Editing a minibinder against yeast YGK1

The surface that this binder covered on YGK1, a 5'-deoxynucleotidase from Saccharomyces cerevisiae, was mostly helical and had two parts. A hydrophobic patch rimmed with charged side chains lay under the first helix of the 70-residue minibinder, while a more polar region held the binder's long loop and third helix.

Target sequence: MTAVNIWKPEDNIPREILAILSKPHPNYQLAFLNIIQLLKTQRRTGWVDHGIDPCESISDHMYRMGLTTMLITDKNVDRNKCIRIALVHDFAESLVGDITPNDPMTKEEKHRREFETVKYLCESIIRPCSESASREILDDWLAYEKQTCLEGRYVKDIDKYEMLVQCFEYEQKYNGKKDLKQFLGAINDIKTDEVKKWTQSLLEDRQAFFDSLKE

Starting binder sequence: QALSPEMRQSYRLFLRFYRRMRGLAPAGEGDEVSEAELDAFIAKYGIDPDDDDEHPADMTAAQLAAKQAQ

Structure prediction before any mutation:
Amino acid sequence: MTAVNIWKPEDNIPREILAILSKPHPNYQLAFLNIIQLLKTQRRTGWVDHGIDPCESISDHMYRMGLTTMLITDKNVDRNKCIRIALVHDFAESLVGDITPNDPMTKEEKHRREFETVKYLCESIIRPCSESASREILDDWLAYEKQTCLEGRYVKDIDKYEMLVQCFEYEQKYNGKKDLKQFLGAINDIKTDEVKKWTQSLLEDRQAFFDSLKE
Amino acid sequence: QALSPEMRQSYRLFLRFYRRMRGLAPAGEGDEVSEAELDAFIAKYGIDPDDDDEHPADMTAAQLAAKQAQ
């Protein structure tokens, strides 16, 4: 019987948020903002594991992605949609945690938890605030996850580009003494011509930085 | 590779919600979706094993090292 051991988003909601939701007339706007707060306090595992302290939160990353999408010049792209996609693409991380030592997570199980979390947030938290917001956030999350449109593809590329910029900023902060080369593999996942061009310029600046350290 | 029954059920429940949010569920039919509709949804929005687009900054050092060794 697998139903007893199935991960559910509602079982992973902090007690403080459950208290809001249990009231006769829940303040759903506050509950929504409290969920987003979880993204503001979660440090990104890759930086932590490489000894970067302090490091950015998940929401710091999402915020800068949103601003970065405003720089897109491709006339086929709705930049307002890109901003929305960037701001919602990692909402599932608010409740979906890292794999525990005793519960290894397959790619399929992680995907299931993300779908269940977004469904829960949209249905139980956001829809009571605004049915149209719930629908739009759901659509924008899917556009990112499955790249159902050009905007989703661009935001996927900018997700990687923003991380590469952050990586270079940390390399500079530590005067080249932190080995962060493993993150550069993300270059191969950038598909749009415009973001590839931004990435090439970044890599030239990165090379000049490391060349200057040899002097 | 075929989807697990659990994952297929998660997609079914998600599709029911998605249709309801878009106003696509007819009155009086409840939340039922056909297997054909579910198959089409999974084809468009389901997990793509070729799209291994995990973000390096969300990976542990061990996970990232393992990925780079491939």
């Amino acid at each position: 019987m697998t139903a007893v051991n199935i991960w559910k988003p509602e079982d992973n909601i902090p007690r403080e948020i459950l208290a809001i939701l249990s009231k006769p007339h829940p303040n759903y706007q506050l509950a929504f903002l409290n969920i987003i707060q979880l993204l503001k306090t979660q440090r990104r595992t890759g930086w932590v594991d490489h000894g970067i302290d302090p490091c950015e939160s998940i929401s710091d990353h999402m915020y800068r992605m949103g601003l970065t999408t405003m720089l897109i010049t491709d006339k086929n792209v709705d930049r307002n949609k890109c901003i929305r996609i960037a701001l919602v693409h990692d909402f599932a991380e608010s409740l979906v945690g890292d794999i525990t030592p005793n519960d290894p997570m397959t790619k399929e199980e992680k995907h299931r938890r993300e779908f269940e979390t977004v469904k829960y947030l949209c249905e139980s938290i956001i829809r009571p605030c605004s049915e149209s917001a719930s629908r739009e956030i759901l659509d924008d999350w899917l556009a990112y996850e499955k790249q159902t449109c050009l905007e989703g593809r661009y935001v996927k590329d900018i997700d990687k580009y923003e991380m590469l910029v952050q990586c270079f900023e940390y390399e500079q902060k530590y005067n080249g003494k932190k080995d962060l080369k493993q993150f550069l593999g993300a270059i191969n996942d950038i598909k749009t011509d415009e973001v590839k061009k931004w990435t090439q310029s970044l890599l030239e600046d990165r090379q000049a930085f490391f060349d200057s350290l040899k002097e | 590779q075929a989807l697990s029954p659990e994952m297929r059920q998660s997609y079914r429940l998600f599709l029911r919600f998605y249709r309801r949010m878009r106003g696509l569920a007819p009155a009086g039919e409840g939340d039922e979706v056909s297997e054909a509709e579910l198959d089409a949804f999974i084809a468009k929005y389901g997990i793509d094993p070729d799209d291994d687009d995990e973000h390096p900054a969300d990976m542990t050092a061990a996970q990232l090292a393992a990925k780079q060794a491939q």

All structures and outcomes here were computed rather than measured, with each effect judged by comparing predicted interfaces. In each round, a script edited the best design so far, called the incumbent.

Round 1 tried Met21His in the binder's first helix, and computed binding went down slightly. Methionine had rested against target Arg127, Glu131, Ser134 and Arg135. Histidine gave up Glu131, reached Cys122 and Leu138, and hydrogen bonded to Ser134. That bond may not have repaid the cost of partly burying a polar ring, and Met21 stayed.

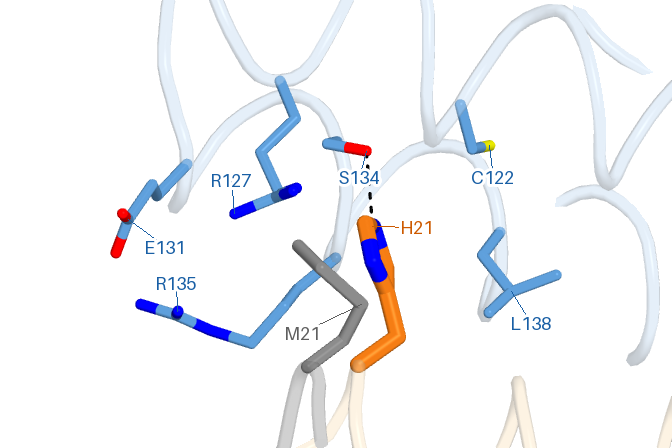
Met21His beside target Cys122, Arg127, Ser134 and Leu138, with the old side chain gray, the new one orange and target residues blue. The close-ups each come from a single predicted structure, whose polar contacts are dashed; a bond that most other predictions lack is treated as absent in the text.

In round 2, Ser10Thr/Arg22Gln/Thr60Ser improved the modelled interface and became the incumbent. On the first helix, Thr10 kept serine's hydrogen bond to target Glu116 and also packed against that residue, plausibly through its extra methyl group. Gln22 replaced a salt bridge to target Asp139 with a hydrogen bond, and loop residue 60 moved from target Thr45 to Pro101. No single edit could be credited.

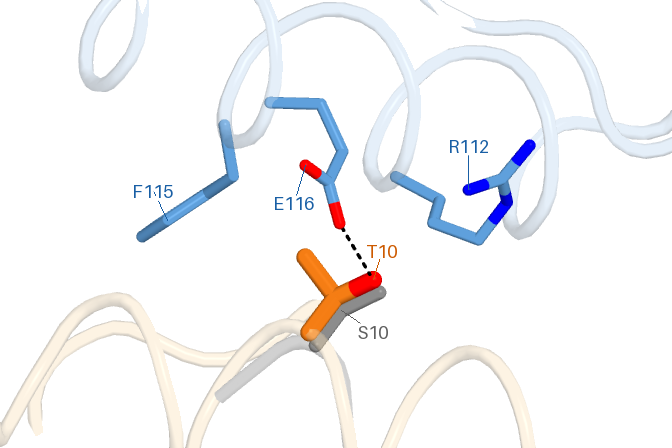
Ser10Thr with target Arg112, Phe115 and Glu116.

Round 3 made Gln68Leu in the third helix, leaving computed binding about the same. Leucine still touched target Gln182 but could not make glutamine's hydrogen bond to its backbone, which suggested that this bond mattered little. The incumbent was retained.

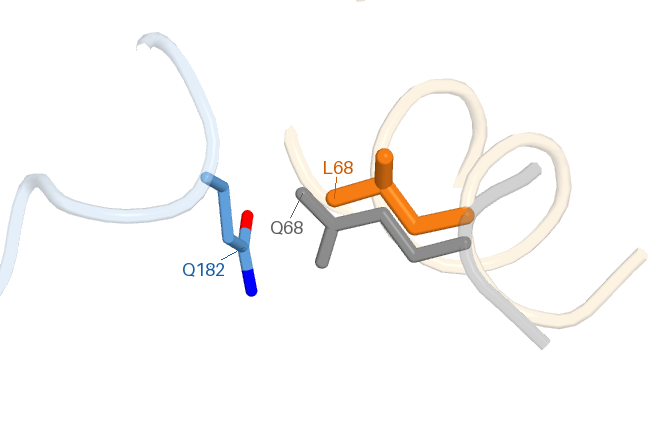
Gln68Leu with target Gln182.

Met21Trp/Ser60Tyr, in round 4, was predicted to destabilize the complex greatly and was discarded. Trp21 added target Cys122 and Glu123 to its neighbors and hydrogen bonded to Ser134. Tyr60 left target Pro101 for Val96, Gly97, Lys110 and a hydrogen bond with Glu93. The binder shifted as a whole, and its Thr10 lost hold of target Glu116. One or both bulky rings probably found room at the expense of the existing fit.

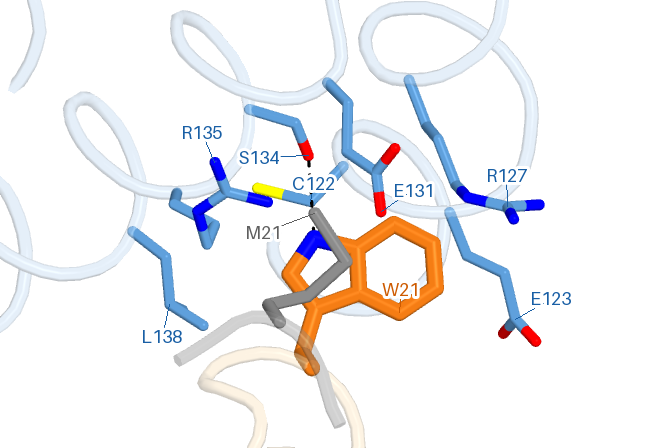
Met21Trp with target Cys122, Glu123, Arg127, Ser134, Arg135 and Leu138.

Round 5 introduced Ala57Tyr/Ala61Arg, in the loop and third helix, and the modelled interface was essentially no better or worse. Ala57 had nestled against target Arg44 and Trp47 with a backbone hydrogen bond to Gly46, whereas tyrosine lay by Gly185 and Ala186 and bonded to Asp189. Arg61 traded a backbone hydrogen bond to target Asp49 for a salt bridge. Gains and losses apparently cancelled, and neither edit was kept.

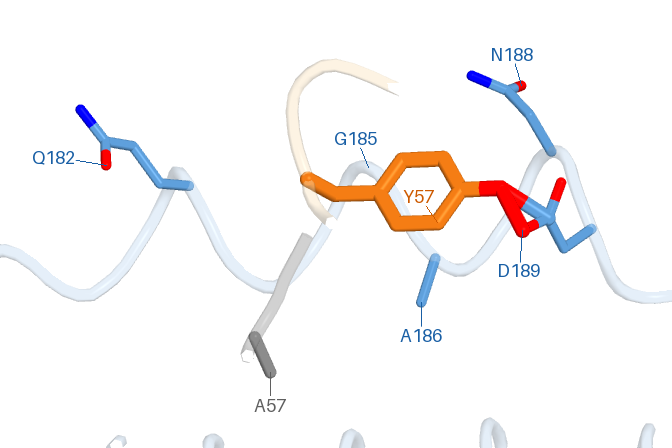
Ala57Tyr with target Gly185, Ala186 and Asp189, the old binder laid onto the new pose.

With Ser4Arg/Pro56Trp in round 6, the design was about as likely to bind, by the model, and the incumbent stood. Just before the first helix, Arg4 replaced hydrogen bonds to target Glu108 with salt bridges to Glu108 and Glu109, but approached the like-charged Arg112. In the loop, Trp56 lost target Lys160 and hydrogen bonded to Asp189, while binder His55 lost its bonds to target Arg44 and the Asp159 backbone. Each new attraction seemed to carry a cost.

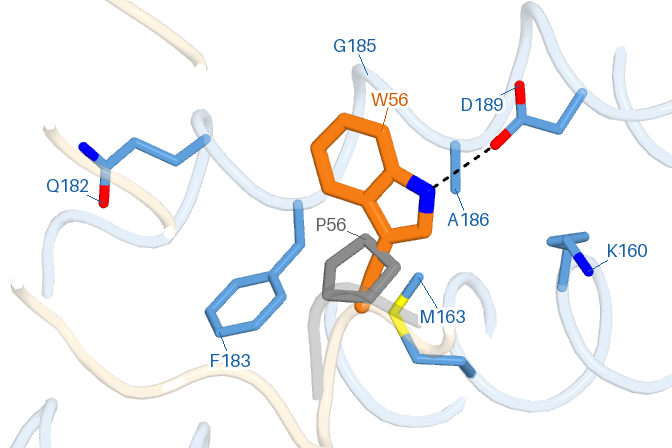
Pro56Trp with target Lys160, Met163, Phe183, Ala186 and Asp189.

Round 7 tested Ser4His/Thr10Tyr, and computed binding held steady. His4 only grazed target Glu108, so serine's hydrogen bonds there appeared dispensable. Tyr10 preserved threonine's packing and hydrogen bond with target Glu116 and also reached Phe115, although binder Tyr11 lost its own contact with that ring. The edits were not carried forward.

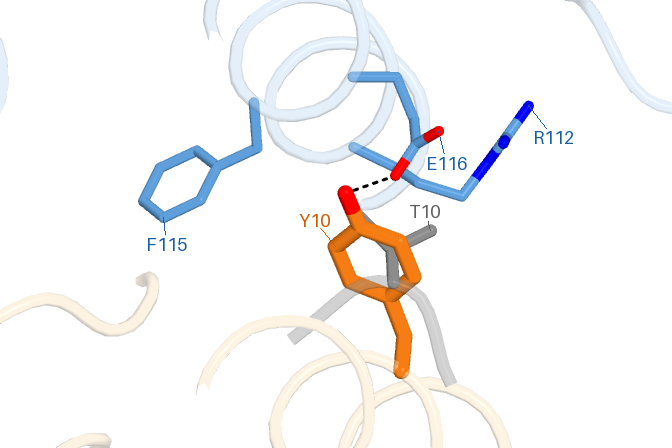
Thr10Tyr with target Arg112, Phe115 and Glu116.

Phe14Ala, on the first helix in round 8, made the design far less likely to bind, by the model. Phenylalanine had sat in the hydrophobic patch among target Phe115, Lys119, Leu138, Trp141 and Leu142. With only a methyl group there, the binder could not be placed with confidence. Because this edit came alone, it pointed to Phe14 as an anchor, and the ring stayed.

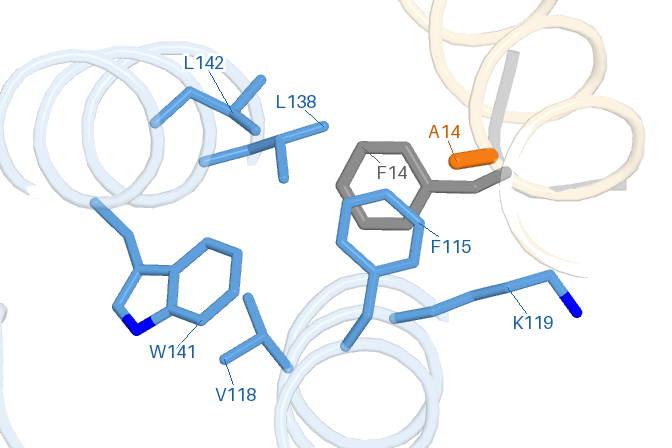
Phe14Ala with target Phe115, Val118, Lys119, Leu138, Trp141 and Leu142.

Round 9 brought Ala40Glu/His55Asn, which was predicted to stabilize the complex and became the incumbent. Position 40, on the second helix, had no consistent target contact before or after. In the loop, Asn55 lost histidine's bond to target Arg44 but kept those to the side chain and backbone of Asp159, along with packing on Lys160 and Met163. Binder Asp53 gained a backbone hydrogen bond to target Lys160. The smaller amide may have let the loop settle, though an indirect effect of Glu40 remained possible.

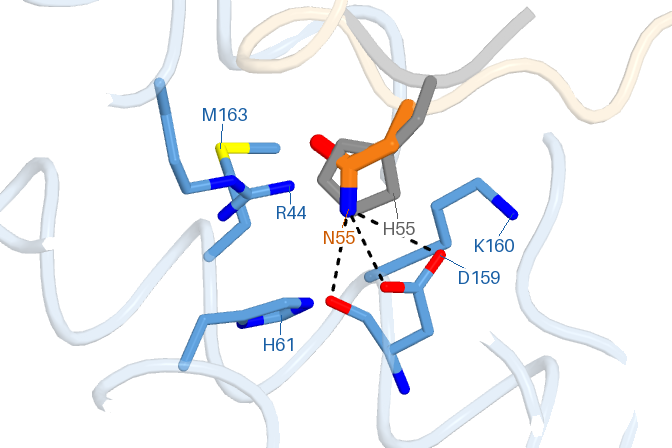
His55Asn with target Arg44, His61, Asp159, Lys160 and Met163.

In round 10, Met21Phe/Tyr45His made no real difference to computed binding and was set aside. Phe21 exchanged target Glu131 for Cys122 and Glu123. On the second helix, His45 lost target Lys146 but hydrogen bonded to the Leu142 backbone. Position 21 thus seemed able to hold a nonpolar ring, unless the partner edit masked a penalty.

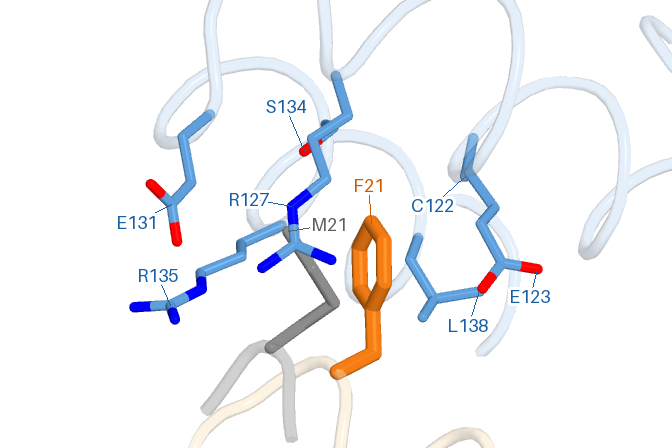
Met21Phe with target Cys122, Glu123, Arg127, Glu131, Arg135 and Leu138.

Round 11 made Gln22His, and computed binding went up slightly, giving a new incumbent. Like glutamine, histidine lay against target Arg135 and hydrogen bonded to Asp139. The contacts did not explain the small gain.

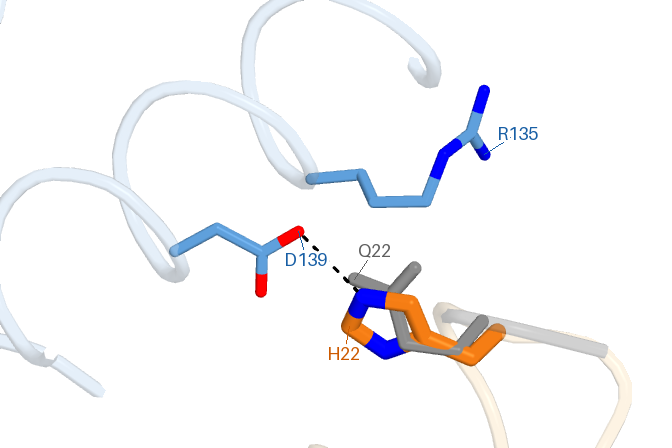
Gln22His with target Arg135 and Asp139.

Under Phe17Glu/Met21Tyr/Pro56Ile in round 12, the modelled interface deteriorated sharply, and the incumbent remained. On the first helix, Phe17 had covered target Lys119, Cys122, Glu123 and Leu138. Glutamate packed only on Lys119 and brought a negative charge close to Glu123. Tyr21 made new hydrogen bonds to target Glu123, Ser134 and the Cys122 backbone, while Ile56 lost target Ala186. Lost packing and charge repulsion at position 17 offered a likely explanation, but that edit was not tested alone.

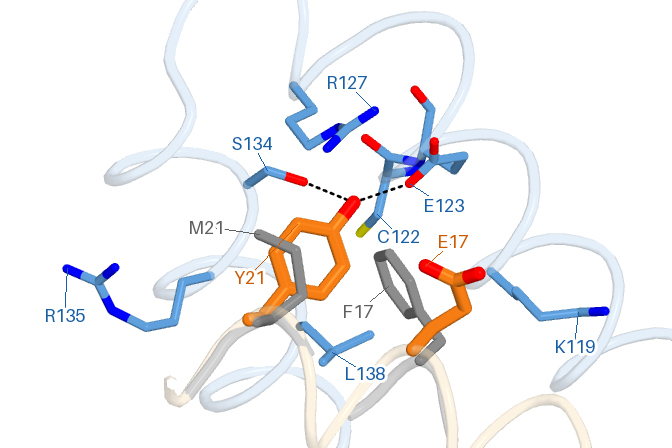
Met21Tyr and Phe17Glu with target Lys119, Cys122, Glu123, Ser134 and Leu138.

Round 13 tried Thr10Ile/Ser60Thr, and computed binding went down. Isoleucine, branched like threonine but without a hydroxyl, kept target Arg112 and lost both the hydrogen bond and the packing with Glu116. Thr60 rested on target Thr45 and Ile99, where serine had made only glancing contacts. The missing hydroxyl was a plausible but unproven cause, and both edits were dropped.

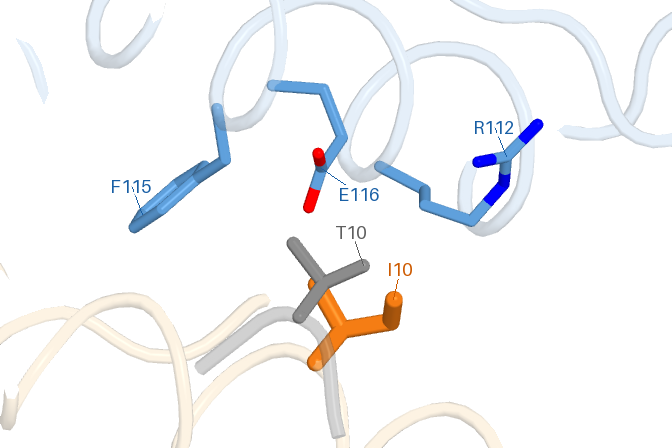
Thr10Ile with target Arg112, Phe115 and Glu116.

Glu6Asp/Met59Tyr, in round 14, was predicted to destabilize the complex and was not kept. Residue 6, on the first helix, only brushed the target in either form, and loop residue 59 retained its backbone hydrogen bond to target Gly46. These contacts did not account for the decline, although binder Asp53 and Asn55 lost interactions with target Lys160, hinting at a disturbed loop.

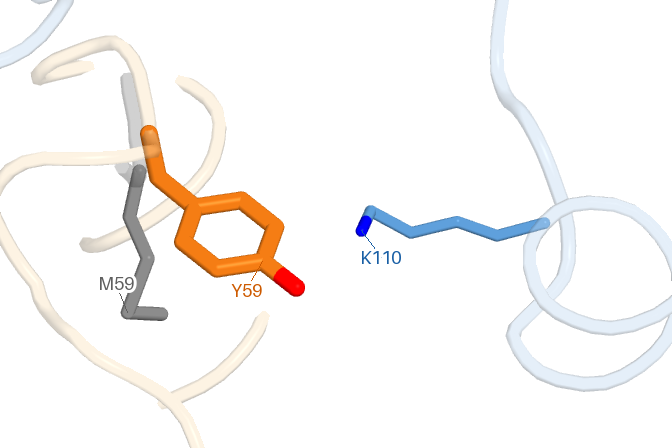
Met59Tyr with target Lys110.

Round 15 restored two starting residues through Thr10Ser/His22Arg, and the modelled interface deteriorated. Ser10 still hydrogen bonded to target Glu116 but no longer packed against it. Arg22 regained the salt bridge to target Asp139 and lost contact with Arg135, whose positive charge may have made it a poor neighbor. The result agreed with round 2 without separating the two positions, and the incumbent stood.

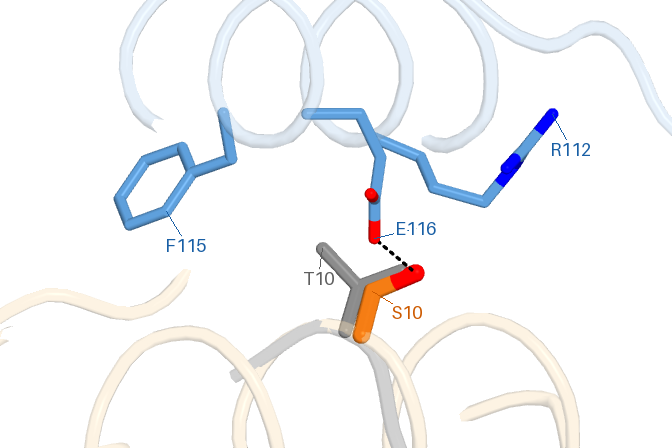
Thr10Ser with target Arg112, Phe115 and Glu116.

The best design overall came from round 11 and carried Ser10Thr/Arg22His/Ala40Glu/His55Asn/Thr60Ser. By the model, it was far more likely to bind than the starting design, and its interface was predicted with confidence.

Final binder sequence: QALSPEMRQTYRLFLRFYRRMHGLAPAGEGDEVSEAELDEFIAKYGIDPDDDDENPADMSAAQLAAKQAQ

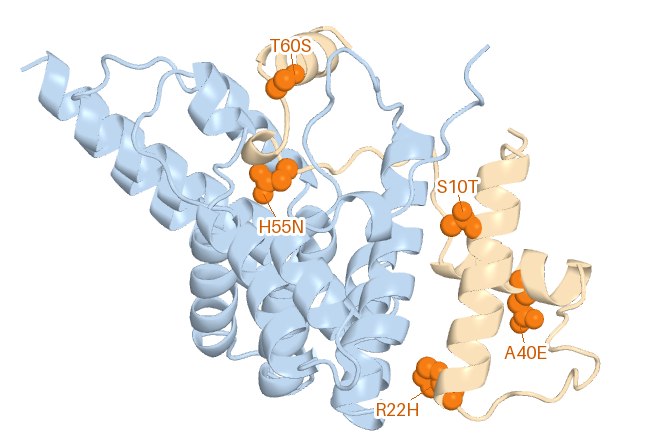
The final complex, with the target pale blue, the binder pale orange and side chains that differ from the start as orange spheres.

Against this target, the predictions favored a hydrophobic face on the binder's first helix. Phe14 filled the patch around target Phe115, Leu138 and Leu142, supported by binder Phe17, the unedited Tyr18 and a nonpolar residue at 21, where nothing tried surpassed methionine. At the rim, the favored designs paired Thr10 with target Glu116 and offered target Asp139 a histidine or glutamine at 22 in place of arginine. In the loop, they had a compact Asn55 bonded to target Asp159, a small Ser60, and backbone hydrogen bonds from binder residues 57 and 59 to target Gly46.

The predictions argued most directly against removing the ring at binder position 14, and mildly against histidine at 21. With less certainty, because the edits came in groups, they disfavored an acid at 17, a side chain without a hydroxyl at 10, tryptophan or tyrosine at 21, and tyrosine at 59 or 60. Larger side chains that added salt bridges or hydrogen bonds while displacing existing contacts brought no predicted benefit.